# A helical minibinder on inosine-5'-monophosphate dehydrogenase

The surface of inosine-5'-monophosphate dehydrogenase that this binder covers combines acidic loops, exposed backbone and a patch of nonpolar side chains. The binder, 93 residues long, lays two helices across it.

Target sequence: MDDIDDLFVASLMTNDVKTVTPETLVETAADLMLDHEIGSVVVVDDDGALRGILTRTDFVAIVSGQKPKDQTPVSEYMTTDVQTAKGGDSIREVADRMIDAGIHHMPVVDDGEAIGMITTSDLTAYLSTVQTPSP

Starting binder sequence: SRLARNIARTGRILRRYRSIFSANVRRHTERLREALREAGGDRERRREALERYGRLIAIIQRSYRNFMETRLPRKQRRLARIAAEEAAERAAQ

Structure prediction before any mutation:
Amino acid sequence: MDDIDDLFVASLMTNDVKTVTPETLVETAADLMLDHEIGSVVVVDDDGALRGILTRTDFVAIVSGQKPKDQTPVSEYMTTDVQTAKGGDSIREVADRMIDAGIHHMPVVDDGEAIGMITTSDLTAYLSTVQTPSP
Amino acid sequence: SRLARNIARTGRILRRYRSIFSANVRRHTERLREALREAGGDRERRREALERYGRLIAIIQRSYRNFMETRLPRKQRRLARIAAEEAAERAAQ
């Protein structure tokens, strides 16, 4: 990436992050993902503080686990060691971190609160736009 | 109190993000100035620099509007819920 790719995360992130609580059932999380056509939800506490992330891929483990999906909380399958970004972070640096870690969804947090999401799809779309001459 | 902490947090986040968006604009404005200096009288290079700047600023401005339109209503609803919960707790005591 060159200097044209130095937008801040806040300028590219998805603001309308769908959230659930640790006690939310995996069935409810799946319905939310299907209803909104999204690949991840952020798990937060009652004050909006980040507790974890659940992605579409986690449902492979959920189905394999053979527990009732209407009785299993997201906290049992969510990723708790979540890599996060800040709104003032460089897009270039965040893209490098996502590639190095092999992750596709990175919550954006401020003061512990989940305020947005940046994804590899967002980064790819942006890079395609800035590399293509236009009107 | 929990309400007071959430009010303060909301204010800090909003103020910080206005600063972040402003800093993003300022950075690209400075890059434009540098690009125009390097282009000198080259009309095509100047045009390209101005068009790139315009696209980036449009992205930043749209994102700021979306941030405010999404964040403010969500924060207001959360604060109202917390206030109601604290009032109910006081009434039960």
């Amino acid at each position: 990436m060159d200097d044209i790719d130095d937008l801040f995360v806040a300028s590219l992130m998805t603001n309308d992050v769908k959230t659930v609580t640790p006690e939310t059932l995996v069935e409810t999380a799946a319905d939310l993902m299907l209803d909104h056509e999204i690949g991840s939800v952020v798990v937060v506490d009652d004050d909006g503080a980040l507790r974890g992330i659940l992605t579409r891929t986690d449902f492979v483990a959920i189905v394999s686990g053979q527990k009732p999906k209407d009785q299993t909380p997201v906290s049992e399958y969510m990723t708790t060691d979540v890599q996060t970004a800040k709104g003032g972070d460089s897009i270039r640096e965040v893209a490098d971190r996502m590639i190095d870690a092999g992750i596709h969804h990175m919550p954006v947090v401020d003061d512990g609160e989940a305020i947005g999401m940046i994804t590899t799809s967002d980064l790819t779309a942006y890079l395609s736009t800035v590399q293509t001459p236009s009107p | 109190s929990r309400l007071a902490r959430n009010i303060a947090r909301t204010g800090r986040i909003l103020r910080r993000y206005r600063s972040i968006f402003s800093a993003n604009v300022r950075r690209h404005t400075e890059r434009l100035r540098e690009a125009l200096r390097e282009a000198g009288g080259d009309r095509e290079r100047r045009r390209e620099a101005l068009e790139r700047y315009g696209r980036l600023i449009a992205i930043i401005q749209r994102s700021y509007r979306n941030f405010m339109e999404t964040r403010l209503p969500r924060k207001q609803r959360r604060l109202a819920r917390i206030a109601a919960e604290e009032a109910a707790e006081r009434a039960a005591q």

The nonpolar patch includes target L7, F8 and A10, with the G87–G88 loop and I115 nearby. Acidic groups come from target D3, D5 and D6 at one end of the site and D47, D110, D111 and E113 toward the other. All structures and binding effects here come from computation, not experiment.

Each candidate adds substitutions to the template, the best binder at that point, and is compared with it. Substitutions always refer to binder positions.

## N24L + L56M

Think of N24L + L56M as a large downgrade to predicted binding. Binder N24 rests against target L7 and F8 and hydrogen-bonds to S11 and the F8 backbone, while binder L56 also meets target L7. The candidate has no reliably modelled pose. Leucine resembles asparagine in size but cannot make its side-chain hydrogen bonds, a plausible cost, though L56M may contribute.

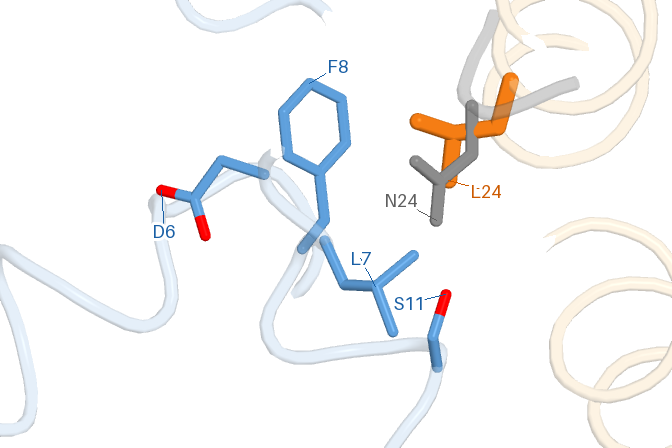
N24L beside target D6, L7, F8 and S11, with the old side chain gray, the new one orange and target residues blue. Here and below, any dashes link polar atoms that lie close in one sampled model; the discussion ignores those that don't recur across predictions.

## I20T + R78K

I20T + R78K in the binder is predicted to weaken binding greatly. Binder I20 covers target F8, G87 and G88, and binder R78 links the target's D47 backbone with E113. No dependable pose emerges. Threonine brings a hydroxyl to a nonpolar contact and lysine offers fewer hydrogen-bonding options than arginine, so either could be responsible.

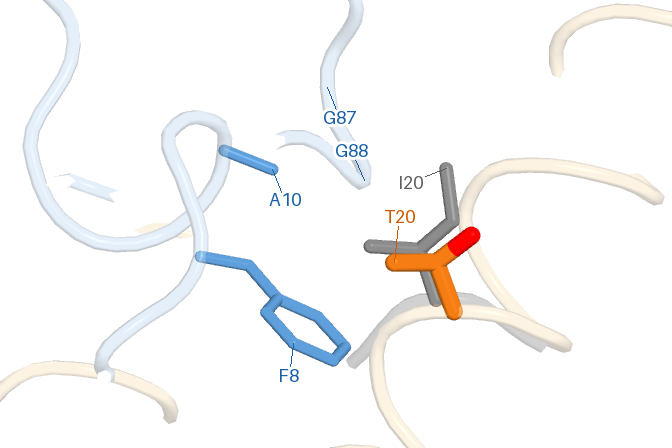
I20T, laid onto the template's pose, with target F8, A10, G87 and G88.

## I20M + R27K + R78H

When it comes to I20M + R27K + R78H, predicted binding gets much worse. Binder M20 keeps isoleucine's neighbours, though with a more flexible chain. Binder K27 retains the salt bridge to target D6 but loses its backbone and F8, and binder H78 gives up the salt bridge to target E113. Binder N24 and R71 also lose hydrogen bonds to the target backbone, suggesting a general loosening.

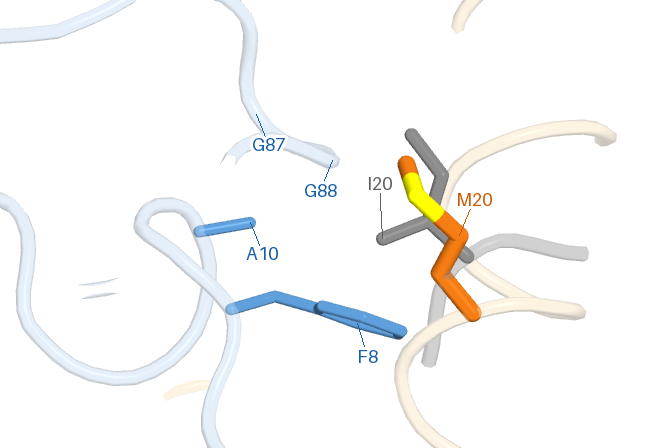
I20M with target F8, A10, G87 and G88.

## N6Q + I20L

For the N6Q + I20L candidate, the modelled interface binds worse. The longer binder Q6 now leans on target D47, and binder L20 still meets target F8, G87 and G88. The contacts do not explain the decline; leucine's different branching may fit less snugly.

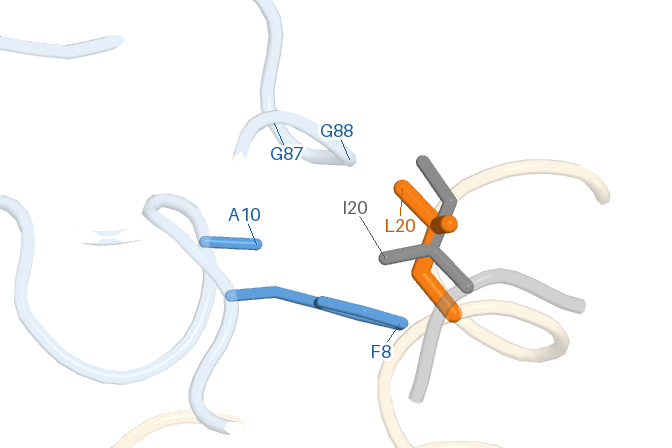
I20L with target F8, A10, G87 and G88.

## A23R + R27K

After A23R + R27K, the predicted affinity is about the same, and the template is kept. Binder position 23 only grazes target F8 as either residue. Binder K27 again keeps the salt bridge to target D6 while losing the backbone hydrogen bond and the F8 contact. A positive charge may suffice here, which points to I20M or R78H in the earlier decline.

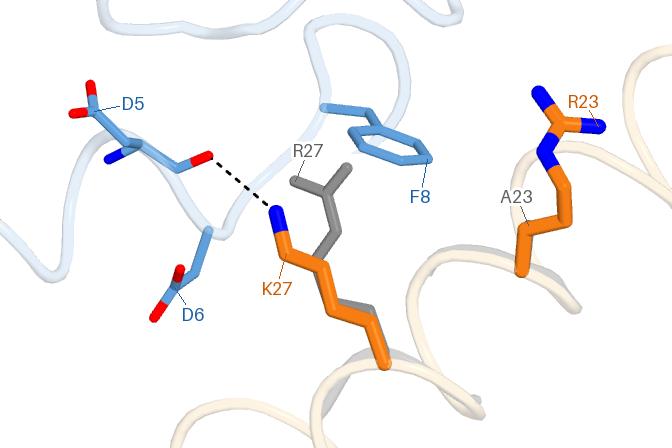
R27K and A23R with target D5, D6 and F8.

## R16T + Y17K + R71Y

The binder carrying R16T + Y17K + R71Y underperforms the template in predicted binding. Binder T16 loses the salt bridge to target D110. The ring of binder Y17 spans target A10, G87, D110 and I115, whereas lysine holds only A10. Binder Y71 trades a salt bridge to target E113 for a hydrogen bond and releases I115. Thinner coverage probably matters, but the three effects are not separated.

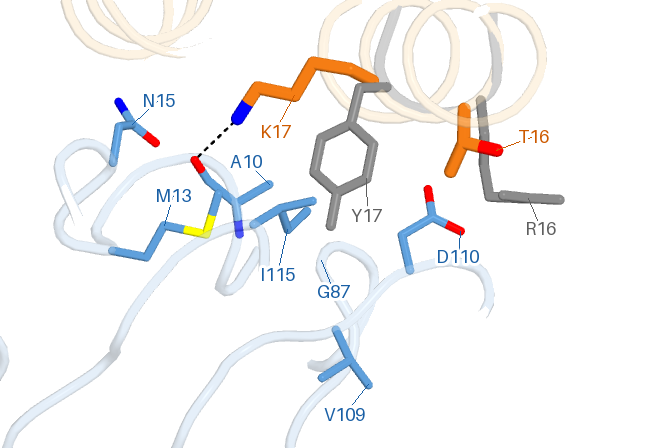
Y17K and R16T with target A10, G87, D110 and I115.

## R9H + I20Y + R55S

Think of R9H + I20Y + R55S as a severe downgrade to computed binding. Binder R9 pairs with target E113 and bonds to the D47 and D111 backbones, while binder R55 has no steady partner. The candidate cannot be placed with confidence. Histidine is shorter than arginine and mostly uncharged, and tyrosine may be too bulky against the target's glycine loop.

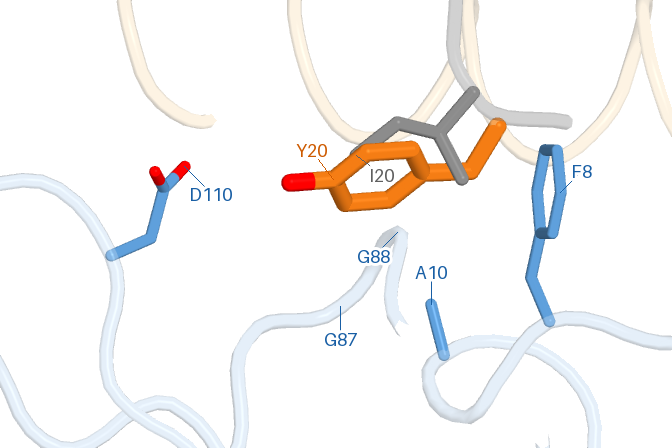
I20Y with target F8, A10, G87, G88 and D110.

## I20A + R31N

I20A + R31N in the binder sharply weakens predicted binding, and the pose becomes uncertain. Alanine removes most of the side chain that covers target F8, G87 and G88. Asparagine removes the charge with which binder R31 pairs with target D6. Lost packing and lost attraction may both count.

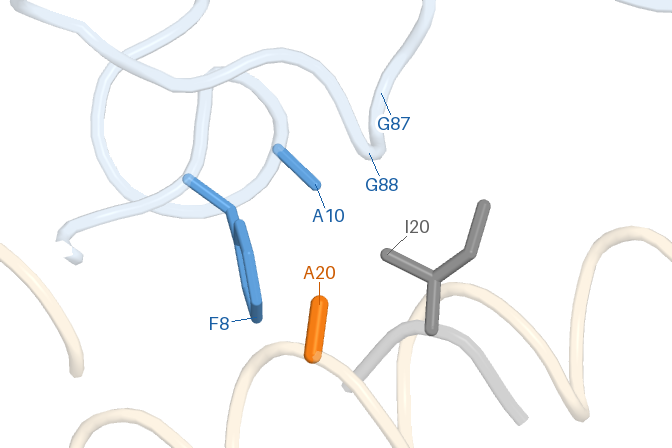
I20A with target F8, A10, G87 and G88.

## L56N + F67W

With L56N + F67W, predicted binding stays about where it was, and neither substitution is retained. Binder N56 still touches target L7 and adds a hydrogen bond to Y126. Binder W67 keeps target N15 but leaves M13. Gains and losses may offset each other, or these positions may simply be tolerant.

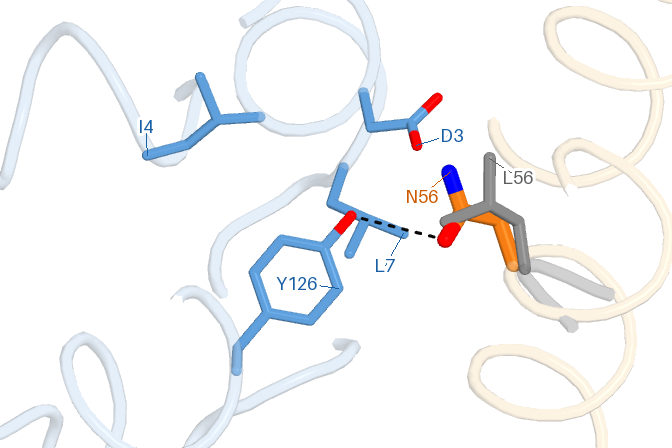
L56N with target D3, I4, L7 and Y126.

## F67M + R74Y

For F67M + R74Y, the interface is expected to bind far worse. Binder F67 lies on target M13 and N15, and binder R74 engages the charge of target D16 and the V17 backbone. The candidate gives up that ring and that positive charge together, and without a trustworthy pose the cause remains open.

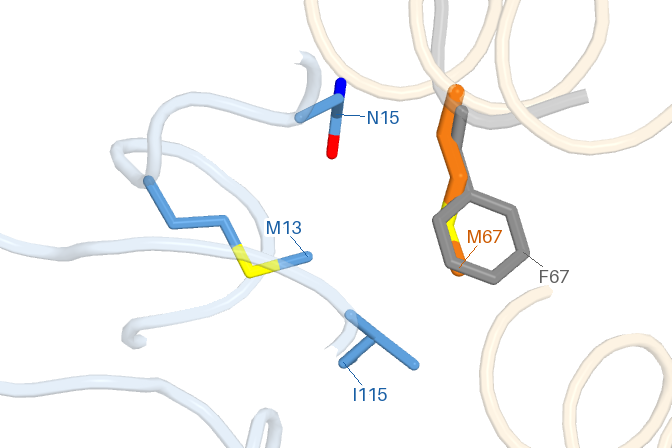
F67M with target M13, N15 and I115.

## E51Y + R52M + I82V

After E51Y + R52M + I82V, the computed affinity is much lower, with no well-defined pose. In the template, binder R52 rests on target I4, binder I82 only brushes target D47, and binder E51 has no lasting target contact. These sparse contacts do not account for so large a loss.

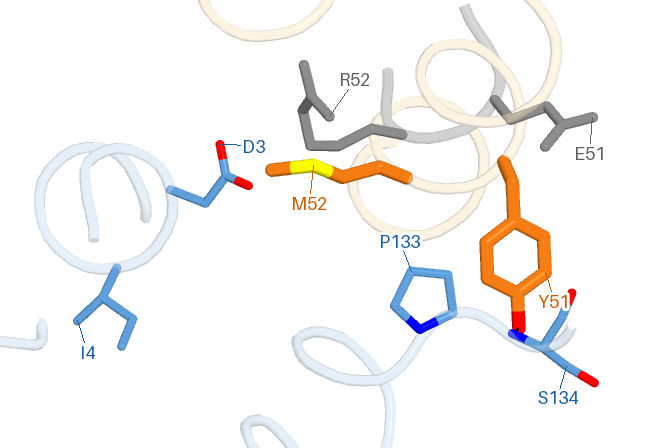
R52M and E51Y with target D3, I4, P133 and S134.

## R2E + R31E

The binder carrying R2E + R31E falls far below the template in predicted binding. Binder R2 and R31 form salt bridges with target D47 and D6, respectively. Reversing both charges would set carboxylates against carboxylates at opposite ends of the site. Repulsion is the likely explanation, although no reliable pose is available to show it.

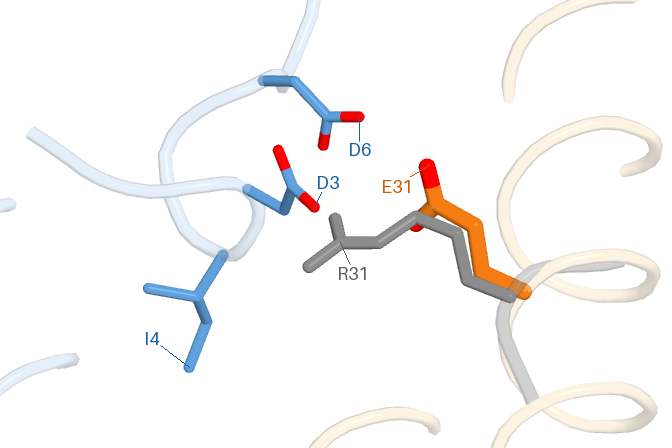
R31E, laid onto the template's pose, with target D3, I4 and D6.

## R9K + R12K + R52Y

Think of R9K + R12K + R52Y as a downgrade to predicted binding. Binder K9 still pairs with target E113 but misses the D47 backbone. Binder K12 loses the salt bridge to target D111, and binder Y52 leaves target I4. Lysine preserves charge, so arginine's reach and broad hydrogen-bonding group may matter here, alongside any cost of R52Y.

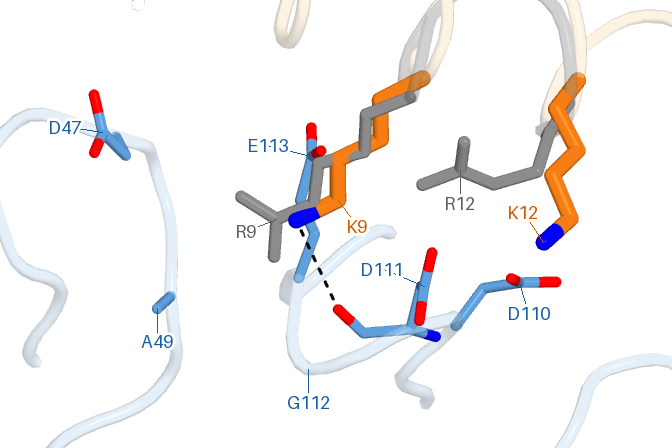
R9K and R12K with target D47, D110, D111 and E113.

## I13M + F21M + A23I

I13M + F21M + A23I in the binder greatly weakens modelled binding. Binder M13 shifts from target E113 to I115, binder M21 meets target S11 as well as A10, and binder I23 reaches target F8. Yet the unchanged binder Y17 loses its hold on target G87 and D110. Altering the residues a helical turn to either side may unseat this tyrosine.

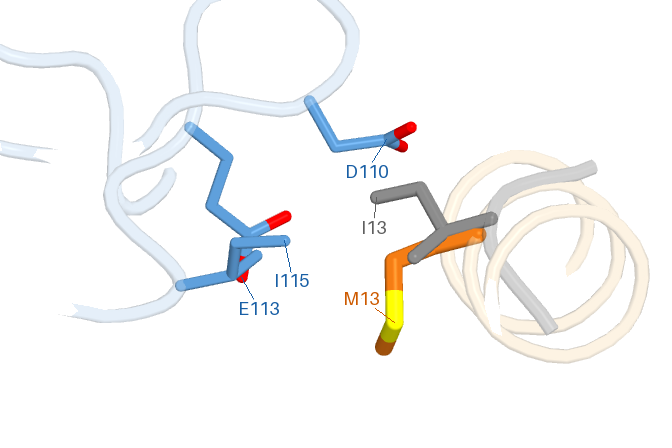
I13M with target D110, E113 and I115.

## H28Q + N66E + R71Y

When it comes to H28Q + N66E + R71Y, predicted binding gets better, and this candidate becomes the template. Binder H28 scarcely reaches the target, whereas Q28 hydrogen-bonds to the target's D6 backbone. Binder E66, like the asparagine before it, only skims target N15. Binder Y71 lies against target E113 and hydrogen-bonds to it, replacing arginine's salt bridge and its contacts with target I115.

Elsewhere, binder Y17 gains a hydrogen bond to target D110, while binder R74 loses its salt bridge to target D16. No single substitution can take the credit, but the presence of R71Y suggests that R16T or Y17K drives the earlier loss in its company.

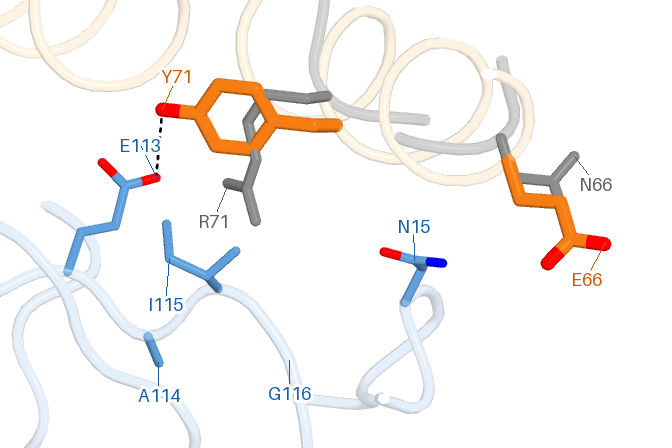
R71Y and N66E with target N15, E113, A114 and I115.

## N6V + F21V

For N6V + F21V, the modelled interface binds far worse. In the new template, binder N6 hydrogen-bonds to target D47 and binder F21 sits on target A10; neither valine keeps a steady contact. Binder Y17 again lets go of target G87, consistent with the F21 ring helping to position it.

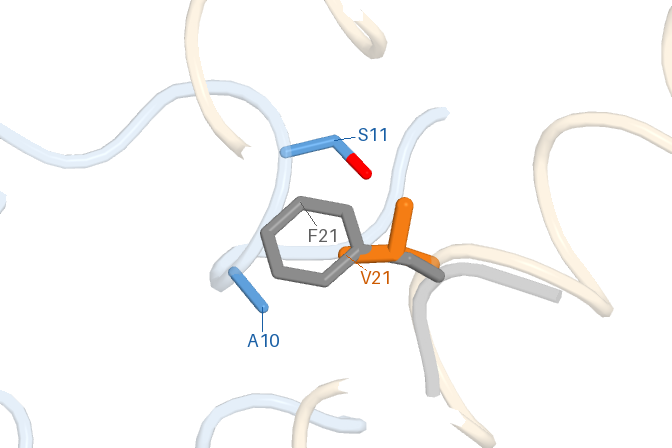
F21V with target A10 and S11.

## I20V + S63G

After I20V + S63G, the predicted affinity is higher, and both substitutions join the template. Binder V20 keeps target F8 and G88 but not G87, and binder G63 gives up a hydrogen bond to the target's S11 backbone. These contacts do not explain the gain, which could come from either change. Still, valine alone among the replacements at position 20 is both nonpolar and β-branched, like isoleucine, which may preserve the fit.

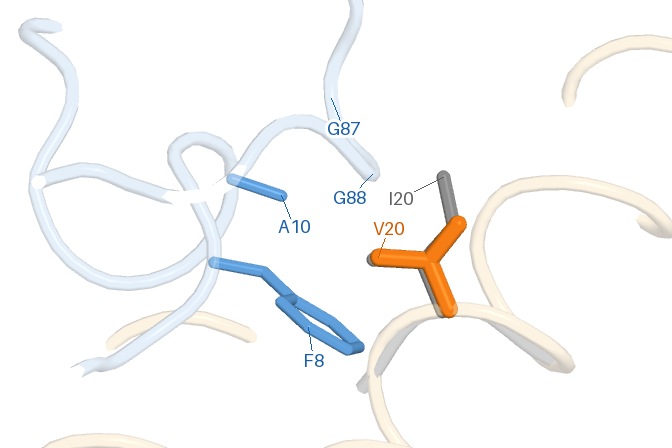
I20V with target F8, A10, G87 and G88.

## R9L + R55E

The binder carrying R9L + R55E underperforms the template by a wide margin in predicted binding. Binder L9 still touches target D111 but cannot pair with E113 or bond to the D47 backbone. Binder E55 loses a faint contact with target T129 and V130. Both changes make the binder less positive, probably a further handicap against an acidic surface.

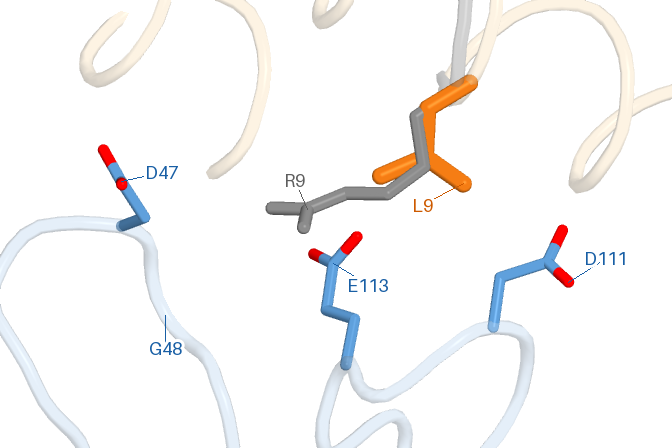
R9L with target D47, G48, D111 and E113.

## R52Q + I82V

Think of R52Q + I82V as a downgrade to expected binding. In this template, binder R52 forms a salt bridge with target D5; glutamine instead hydrogen-bonds to target D3. Binder V82 loses a marginal contact with target D47. A neutral hydrogen bond may not repay the lost charge pair, though I82V could share the cost.

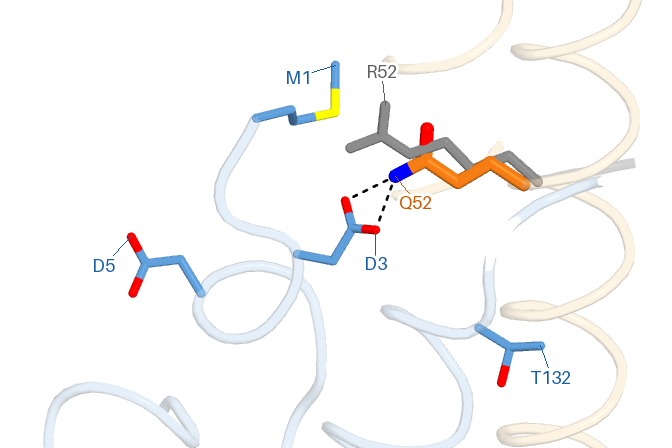
R52Q with target M1, D3, D5 and T132.

## The design with I20V + H28Q + S63G + N66E + R71Y

The best design carries these five substitutions and is predicted to bind far better than the starting binder, with a confidently modelled interface.

Final binder sequence: SRLARNIARTGRILRRYRSVFSANVRRQTERLREALREAGGDRERRREALERYGRLIAIIQRGYREFMETYLPRKQRRLARIAAEEAAERAAQ

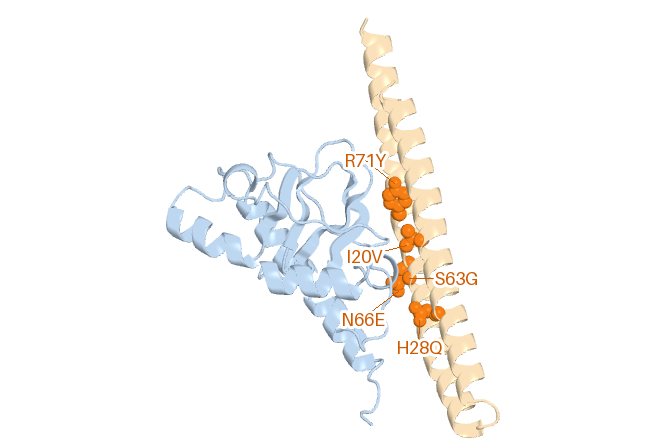
The whole final complex, with the target pale blue, the binder pale orange and side chains that differ from the start as orange spheres.

## What this target wants from a binder

The predictions favor a closely fitted centre, although the role of each position is inferred from grouped substitutions. Binder Y17 spans the surface from target A10 to D110, apparently supported by binder I13 and F21. Binder position 20 suits a compact, nonpolar, β-branched side chain against target F8 and G88. Amides at binder positions 24 and 28 bond to exposed target backbone, and tyrosine at binder position 71 offers target E113 both a ring and a hydroxyl.

Around this centre, the predictions favor positive charge facing the target's acidic residues, particularly arginine at binder position 9 and probably at 2, 12, 16, 31, 52 and 78. Binder positions 23, 27 and 56 appear to allow some variation, and position 63 can do without a side chain.

The changes to avoid, on these predictions, are reversing or removing those charges, replacing the rings at binder positions 17 and 21, making position 24 nonpolar, and giving position 20 a polar, very small, bulky or differently shaped side chain.